Substitutions in a minibinder against aralkylamine N-acetyltransferase

Target, Caenorhabditis aralkylamine N-acetyltransferase: MQQKLIFRQAEKSDAPAILEYLLEHFFPEEPCSKALHLHISEIEPIYESLIDRCLNFPFSTVVVTDSGDIVACLLNSIWRRADLSSDGADYEAEEGATENMTKFLKMLNQCHEDFWSLSPSDIHVVLHREISSVSDGFKRQGIATKMLTANMEKQKIDDYCVGGVISETSSHANQILLEKNGFKCLKEIPYSSILDSQGNQILKTDDGAQGLRLNLKRIEHFKLLD

Starting binder: SDELKAFLQLMVQKVTENADLVQEAYEEVTGEEWEDDQFIFGIPSEKFKGKLLVEVDDVFFLASYDPETDEVNMEYLDDEELEELLSN

Predicted complex (target, then binder):
């Protein structure tokens, strides 16, 4: 008998379970973290910060079994053009971070640093997909596709004045998912351009992705629950 | 409203624990067997007055929870009832 899966809004009380999920199911398979051999102790504070920020907004999803176990999640936050600071956009490595962790964060910052200049000028607020993950045993059941619009009811979208959805994609699977669902790639940072101090390429992923992509879809192109 | 929000969170938990009732309600309304590409969406809102909106493949129910009996109940909403609920 197949387990029944429930999509629901993530709440602040979910934060510990979401962190446990990400460390167990997302981190080991995230192509850049895997290729750079990042340590769990280096990534855990980043995930905690992302979870805390995303759960301040009502747009994140957890997918749970009837026993309450999380098997997938989508963490969404809000970016506003009027907030010209690095609000949620810039990552800083902790003191003593490895070279690979530092370069990973620098690549992430570089990917979105010029987002507002690349985006249409009539978009002032975006819903930012921070992390999208489906655990290995639940892949290829349409869960990632269903999460794309989960918890995006039209009234909430209008209340926040969301003009579009953005996402950075490191994995081939997520790049294909967004392309098939109408996202436009605004830029790509080639993985081959990430070099150590001696000029050697240090980032080669195992899933066929060529670089980190920045993707955008305008909100009027979504079909949302009224 | 802090009490209403806490009750809605409990409601989501109770519907999650009773997903078989959602399957039964869906199958009674549609006459179709549950399939492995069907998912349950729990949609909370303060405007639903202590109930949870539940969706499976564009079929909607209003879920209620009775804490005295620990029972979850599913009430099917047709298109007119759904529109009325969402417009308030």
């Amino acid at each position: 008998m197949q387990q029944k899966l429930i999509f629901r809004q993530a709440e602040k009380s979910d934060a510990p379970a979401i962190l446990e999920y990400l460390l167990e199911h997302f981190f080991p398979e995230e192509p850049c973290s895997k290729a750079l051999h990042l340590h769990i102790s280096e990534i855990e504070p980043i995930y905690e910060s992302l979870i805390d920020r995303c759960l301040n907004f009502p747009f994140s999803t957890v997918v749970v079994t009837d026993s309450g176990d999380i098997v997938a999640c989508l963490l969404n936050s809000i970016w506003r053009r009027a907030d010209l600071s690095s609000d949620g956009a810039d990552y800083e490595a902790e003191e003593g971070a490895t070279e690979n962790m530092t370069k990973f964060l620098k690549m992430l910052n570089q990917c979105h640093e010029d987002f507002w200049s690349l985006s249409p000028s009539d978009i002032h607020v975006v819903l930012h997909r921070e992390i999208s993950s489906v655990s290995d045993g639940f892949k290829r059941q349409g869960i990632a596709t269903k999460m794309l619009t989960a918890n995006m009811e039209k009234q909430k979208i209008d209340d926040y004045c969301v003009g579009g959805v953005i996402s950075e994609t490191s994995s081939h699977a997520n790049q294909i998912l967004l392309e098939k669902n109408g996202f436009k790639c605004l830029k790509e940072i080639p993985y081959s351009s990430i070099l150590d101090s001696q000029g050697n390429q240090i980032l080669k992923t195992d899933d066929g992705a060529q670089g980190l992509r920045l993707n955008l879809k305008r909100i009027e192109h979504f079909k949302l629950l009224d | 409203s802090d009490e209403l929000k806490a009750f809605l969170q409990l409601m989501v938990q109770k519907v999650t624990e009773n997903a078989d009732l959602v399957q039964e309600a869906y199958e009674e309304v549609t006459g179709e067997e549950w399939e492995d590409d069907q998912f349950i969406f729990g949609i909370p809102s303060e405007k639903f007055k202590g109930k949870l909106l539940v969706e499976v493949d564009d079929v909607f129910f209003l879920a209620s929870y009775d804490p005295e009996t620990d029972e979850v109940n599913m009430e099917y909403l047709d298109d007119e009832e759904l529109e009325e609920l969402l417009s308030n």

All structures and binding outcomes here are computed, not measured.

Design 1. Ile40→Ser/Gly42→Leu. Both positions lie in the binder's first strand. Ile40 makes backbone hydrogen bonds with target Leu5 and Phe7 and rests against Ile6, while Gly42 pairs with the Phe7 backbone. The substitutions are predicted to make the binder bind far worse. No reliable placement emerges. The strand pairing may be disturbed, but neither change can be blamed alone.

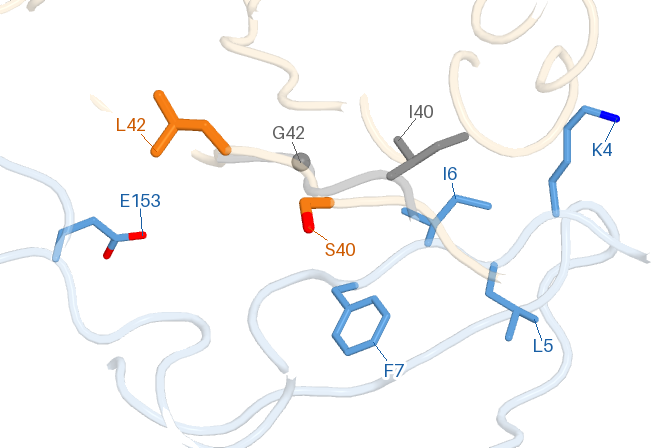
Ile40→Ser/Gly42→Leu overlaid on the earlier pose near target Lys4, Leu5, Ile6, Phe7 and Glu153, with old side chains gray, new ones orange and target residues blue. The close-ups each come from a single predicted structure, whose polar contacts are dashed; the description keeps to bonds found in a majority of the models.

Design 2. Asp20→Ser/Phe41→Tyr. Asp20, in the binder's second helix, forms a salt bridge with target Lys4, and Phe41, in its first strand, lies against target Phe7 and Lys146. Predicted affinity comes out far behind the current lead, still the starting binder. The complex is unresolved. Losing the charge pair, accommodating an extra hydroxyl, or both could be responsible.

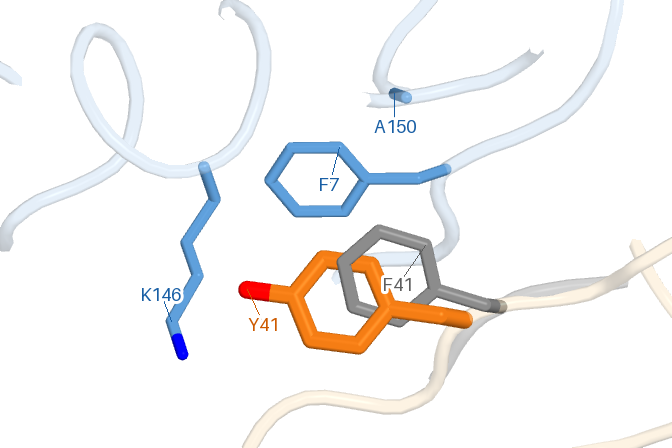
Phe41→Tyr overlaid on the earlier pose, beside target Phe7, Lys146 and Ala150.

Design 3. Glu17→Leu/Ile40→Pro. Glu17, in the binder's first helix, only grazes target Asp66, whereas Ile40 pairs with the target strand. Predicted outcome: a large loss of affinity. The binder finds no dependable position. Proline lacks the amide hydrogen used in strand pairing, making it the likelier cause, though it is not tested alone.

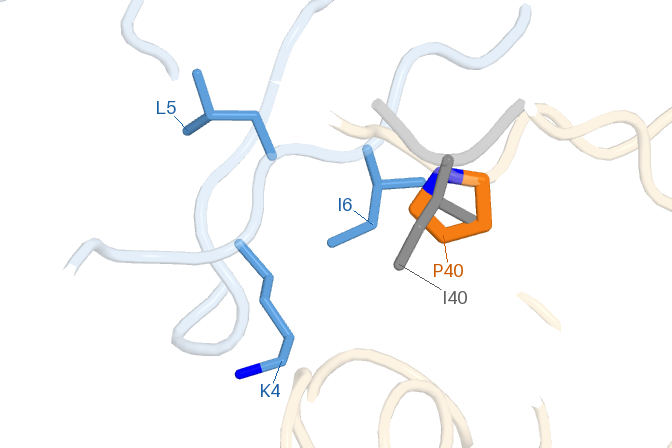
Ile40→Pro overlaid on the earlier pose, beside target Lys4, Leu5 and Ile6.

Design 4. Ile40→Leu. This time only the binder residue resting on target Ile6 changes. Per the model, binding moves sharply downward from the current lead. Again there is no trustworthy pose. Leucine keeps the size and hydrophobicity, so isoleucine's β-branched shape, which favors strands, probably matters.

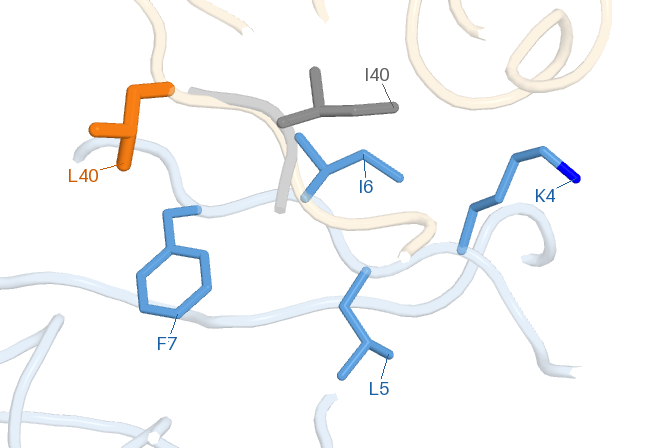
Ile40→Leu overlaid on the earlier pose, beside target Lys4, Leu5, Ile6 and Phe7.

Design 5. Phe60→Tyr/Asn73→Ser. Phe60, in the binder's third strand, touches Leu225 near the target's C-terminus. Asn73, in the fourth strand, has no lasting target contact. The pair is predicted to make the binder bind better, and both carry forward in the new lead. Tyr60 still meets Leu225, Ser73 makes no steady contact, and binder Asp36 stops resting against target Gln2. These contacts neither explain the gain nor assign it to one substitution.

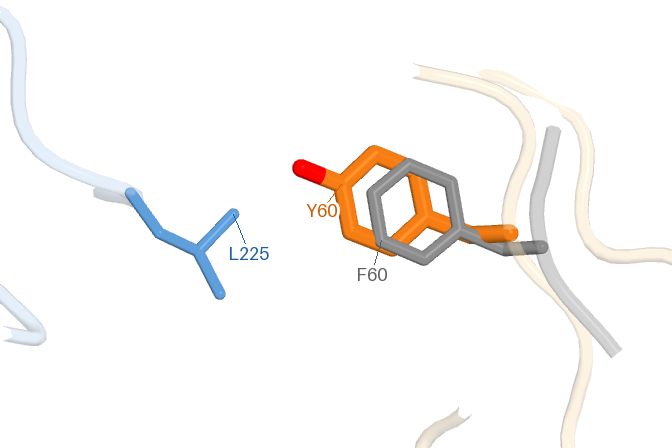
Phe60→Tyr beside target Leu225.

Design 6. Tyr60→Val. A small branched side chain replaces the binder ring lying against target Leu225. The variant's computed affinity falls far behind the current lead. Its placement is uncertain. Since both phenylalanine and tyrosine make this contact, valine may be too short to reach Leu225 or to support the binder's own packing.

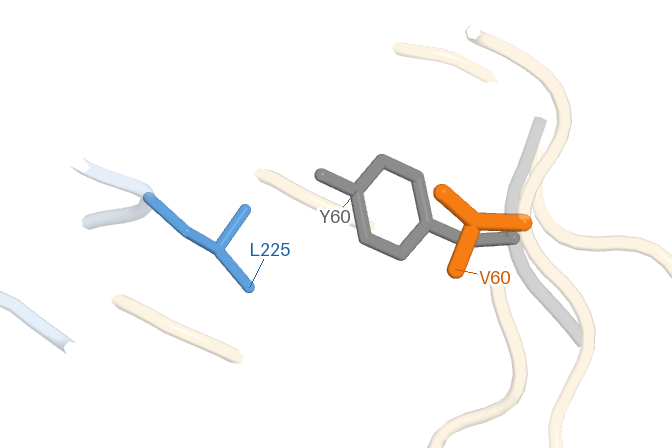
Tyr60→Val beside target Leu225.

Design 7. Met11→Gln. Met11 sits in the binder's first helix without a steady target contact. The prediction is a large loss of affinity. No convincing complex forms, and interface contacts do not explain why. A polar amide here may unsettle hydrophobic packing within the binder.

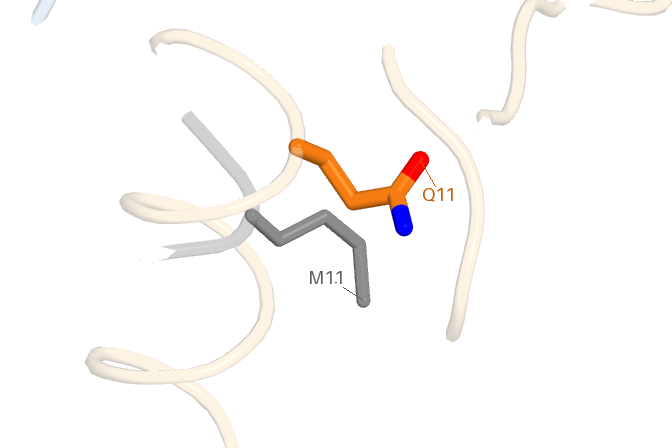
Met11→Gln, with no target residue close enough to draw.

Design 8. Gln23→Leu. Gln23, in the binder's second helix, lies along target Lys4 and hydrogen-bonds to it. Modelled binding drops steeply relative to the current lead. The binder has no well-defined pose. Leucine cannot accept that hydrogen bond, which suggests the lysine needs a polar partner here.

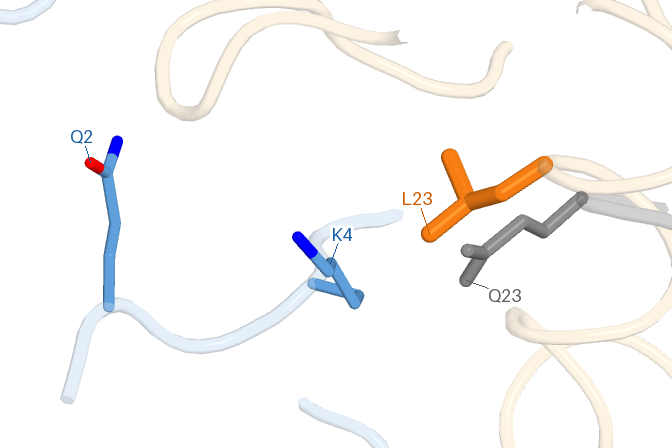
Gln23→Leu beside target Gln2 and Lys4.

Design 9. Phe41→His. The binder's original ring sits against target Phe7 and Lys146. The substitution is predicted to improve binding and is carried into the new lead. His41 keeps the Phe7 contact, touches target Ala150, and hydrogen-bonds to the Ala150 backbone and to Asn151. Binder Glu55 also gains a salt bridge with Lys146. A compact polar ring seems to suit this spot, where an aromatic surface borders hydrogen-bonding groups.

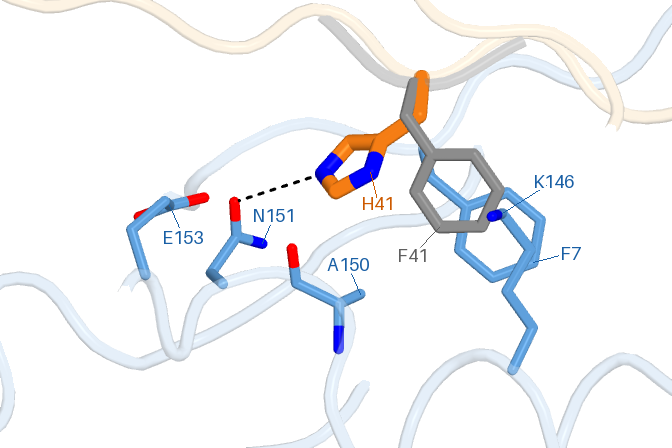
Phe41→His among target Phe7, Lys146, Ala150, Asn151 and Glu153.

Design 10. Thr16→His/Glu55→Tyr. Thr16, in the binder's first helix, contacts target Ile6 and Asp66. Glu55, in its second strand, holds the salt bridge to target Lys146. Predicted affinity comes out behind the current lead. The binder adopts a different pose, with His16 touching target Pro190 and Gln210 and hydrogen-bonding to Ser192 and Gln210, and Tyr55 hydrogen-bonding to target Asp114 and Lys187. Added bulk at position 16 or lost charge at 55 could disfavor the original site.

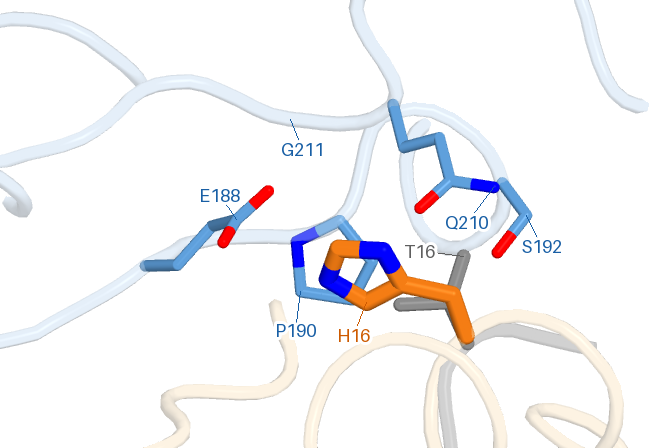
Thr16→His, with the earlier binder overlaid on the variant's pose, near target Glu188, Pro190, Ser192, Gln210 and Gly211.

Design 11. Gly42→Ile. Binder Gly42 offers only its backbone pairing with target Phe7. Predicted outcome: a large gain of affinity, making this the current lead. Ile42 preserves the pairing and adds contact with target Ile6, although binder Val12 loses touch with target Arg8. A β-branched residue likely steadies the strand while covering hydrophobic surface that glycine cannot. The leucine tried here in design 1 came with Ile40→Ser, so it offers no clean comparison.

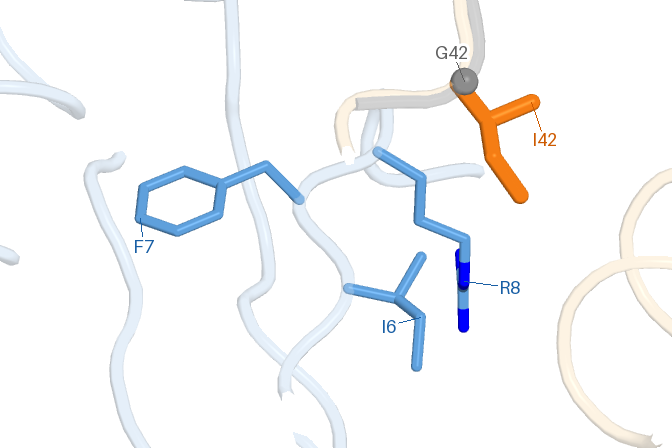
Gly42→Ile beside target Ile6, Phe7 and Arg8.

Design 12. Glu55→Lys/Asn88→Arg. Binder Glu55 pairs with target Lys146, while the binder's terminal Asn88 has no persistent target contact. Per the model, binding moves far below the current lead. The pose changes, with Lys55 forming salt bridges to target Glu113 and Asp114 and Arg88 finding no steady partner. Repulsion from Lys146 is a plausible cause. Both designs that replace Glu55 shift the pose, but each includes a second substitution.

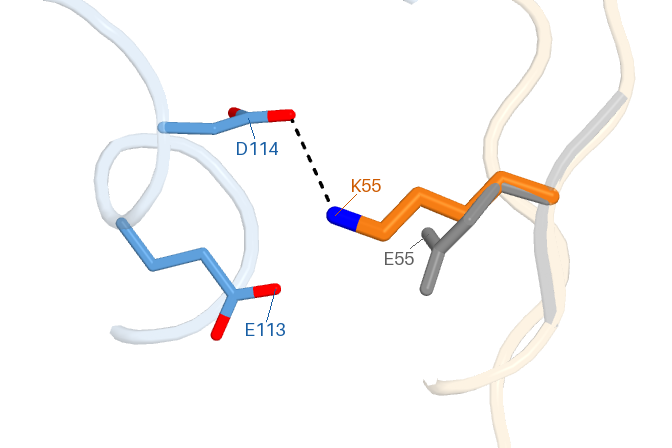
Glu55→Lys, with the earlier binder overlaid on the variant's pose, near target Glu113 and Asp114.

Design 13. Ala19→Leu. Ala19, in the binder's second helix, sits against target Lys4. The substitution is predicted to make binding much worse. Leu19 reaches target Ile6 and Asp66 as well as Lys4, but binder Asp20 loses its salt bridge with Lys4, and binder Phe39 loses contact with target Gly142. The larger side chain probably crowds this junction and displaces more useful interactions.

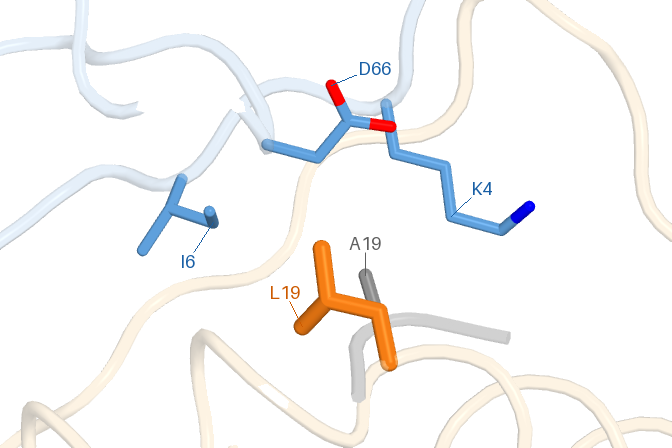
Ala19→Leu beside target Lys4, Ile6 and Asp66.

Design 14. Leu86→Val. Leu86, in the binder's third helix, rests on target Leu225 and Asp226. In predicted affinity, the variant trails the current lead. Val86 holds no steady target contact, and binder Ile43 no longer touches target Glu153. Valine appears too short to reach the target's tail.

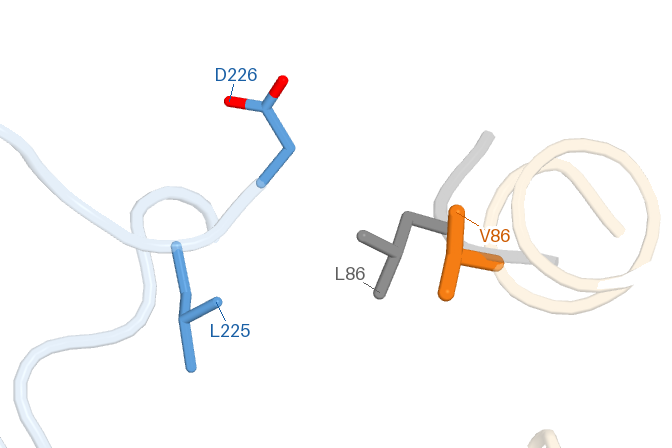
Leu86→Val beside target Leu225 and Asp226.

Design 15. Thr16→Ile. The binder's threonine touches target Ile6 and Asp66. Predicted outcome: essentially no change in affinity, so the current lead stands. Ile16 meets the same residues, suggesting that a modest branched side chain suffices and the hydroxyl contributes little.

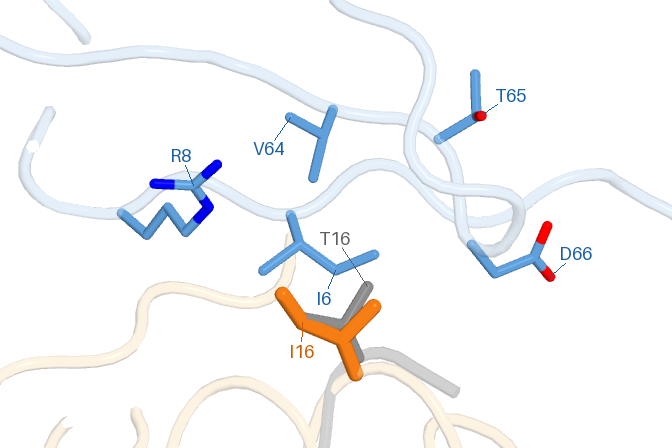
Thr16→Ile among target Ile6, Arg8, Val64, Thr65 and Asp66.

The best overall is design 11, carrying Phe41→His/Gly42→Ile/Phe60→Tyr/Asn73→Ser. It is predicted to bind far better than the starting binder, with a confidently modelled interface.

Final binder: SDELKAFLQLMVQKVTENADLVQEAYEEVTGEEWEDDQFIHIIPSEKFKGKLLVEVDDVYFLASYDPETDEVSMEYLDDEELEELLSN

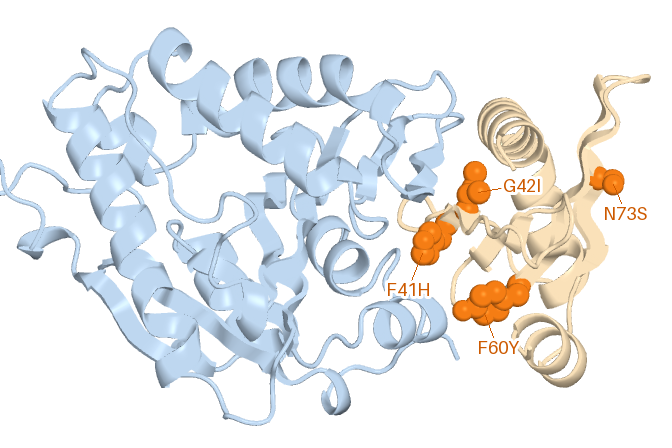
The whole final complex, with the target pale blue, the binder pale orange and side chains that differ from the start as orange spheres.

The predictions favor a binder strand paired with target Leu5 and Phe7, with β-branched Ile40 and Ile42 covering target Ile6. Between them, binder His41 supplies a ring against target Phe7 and a hydrogen bond to Asn151. Binder Phe39 and Ile43, never varied, extend the contact to target Ile143, Lys146 and Glu153.

Around that strand, the models favor small Ala19, acidic Asp20 and polar Gln23 facing target Lys4, and acidic Glu55 facing target Lys146. Binder position 16 accepts threonine or isoleucine. The target's tail is best met by an aromatic residue at binder position 60 and leucine's reach at 86. The predictions argue against replacing Ile40 even with leucine, enlarging Ala19, shortening the side chains at 60 or 86, removing the partners of either target lysine, or making Met11 polar despite its lack of steady target contact.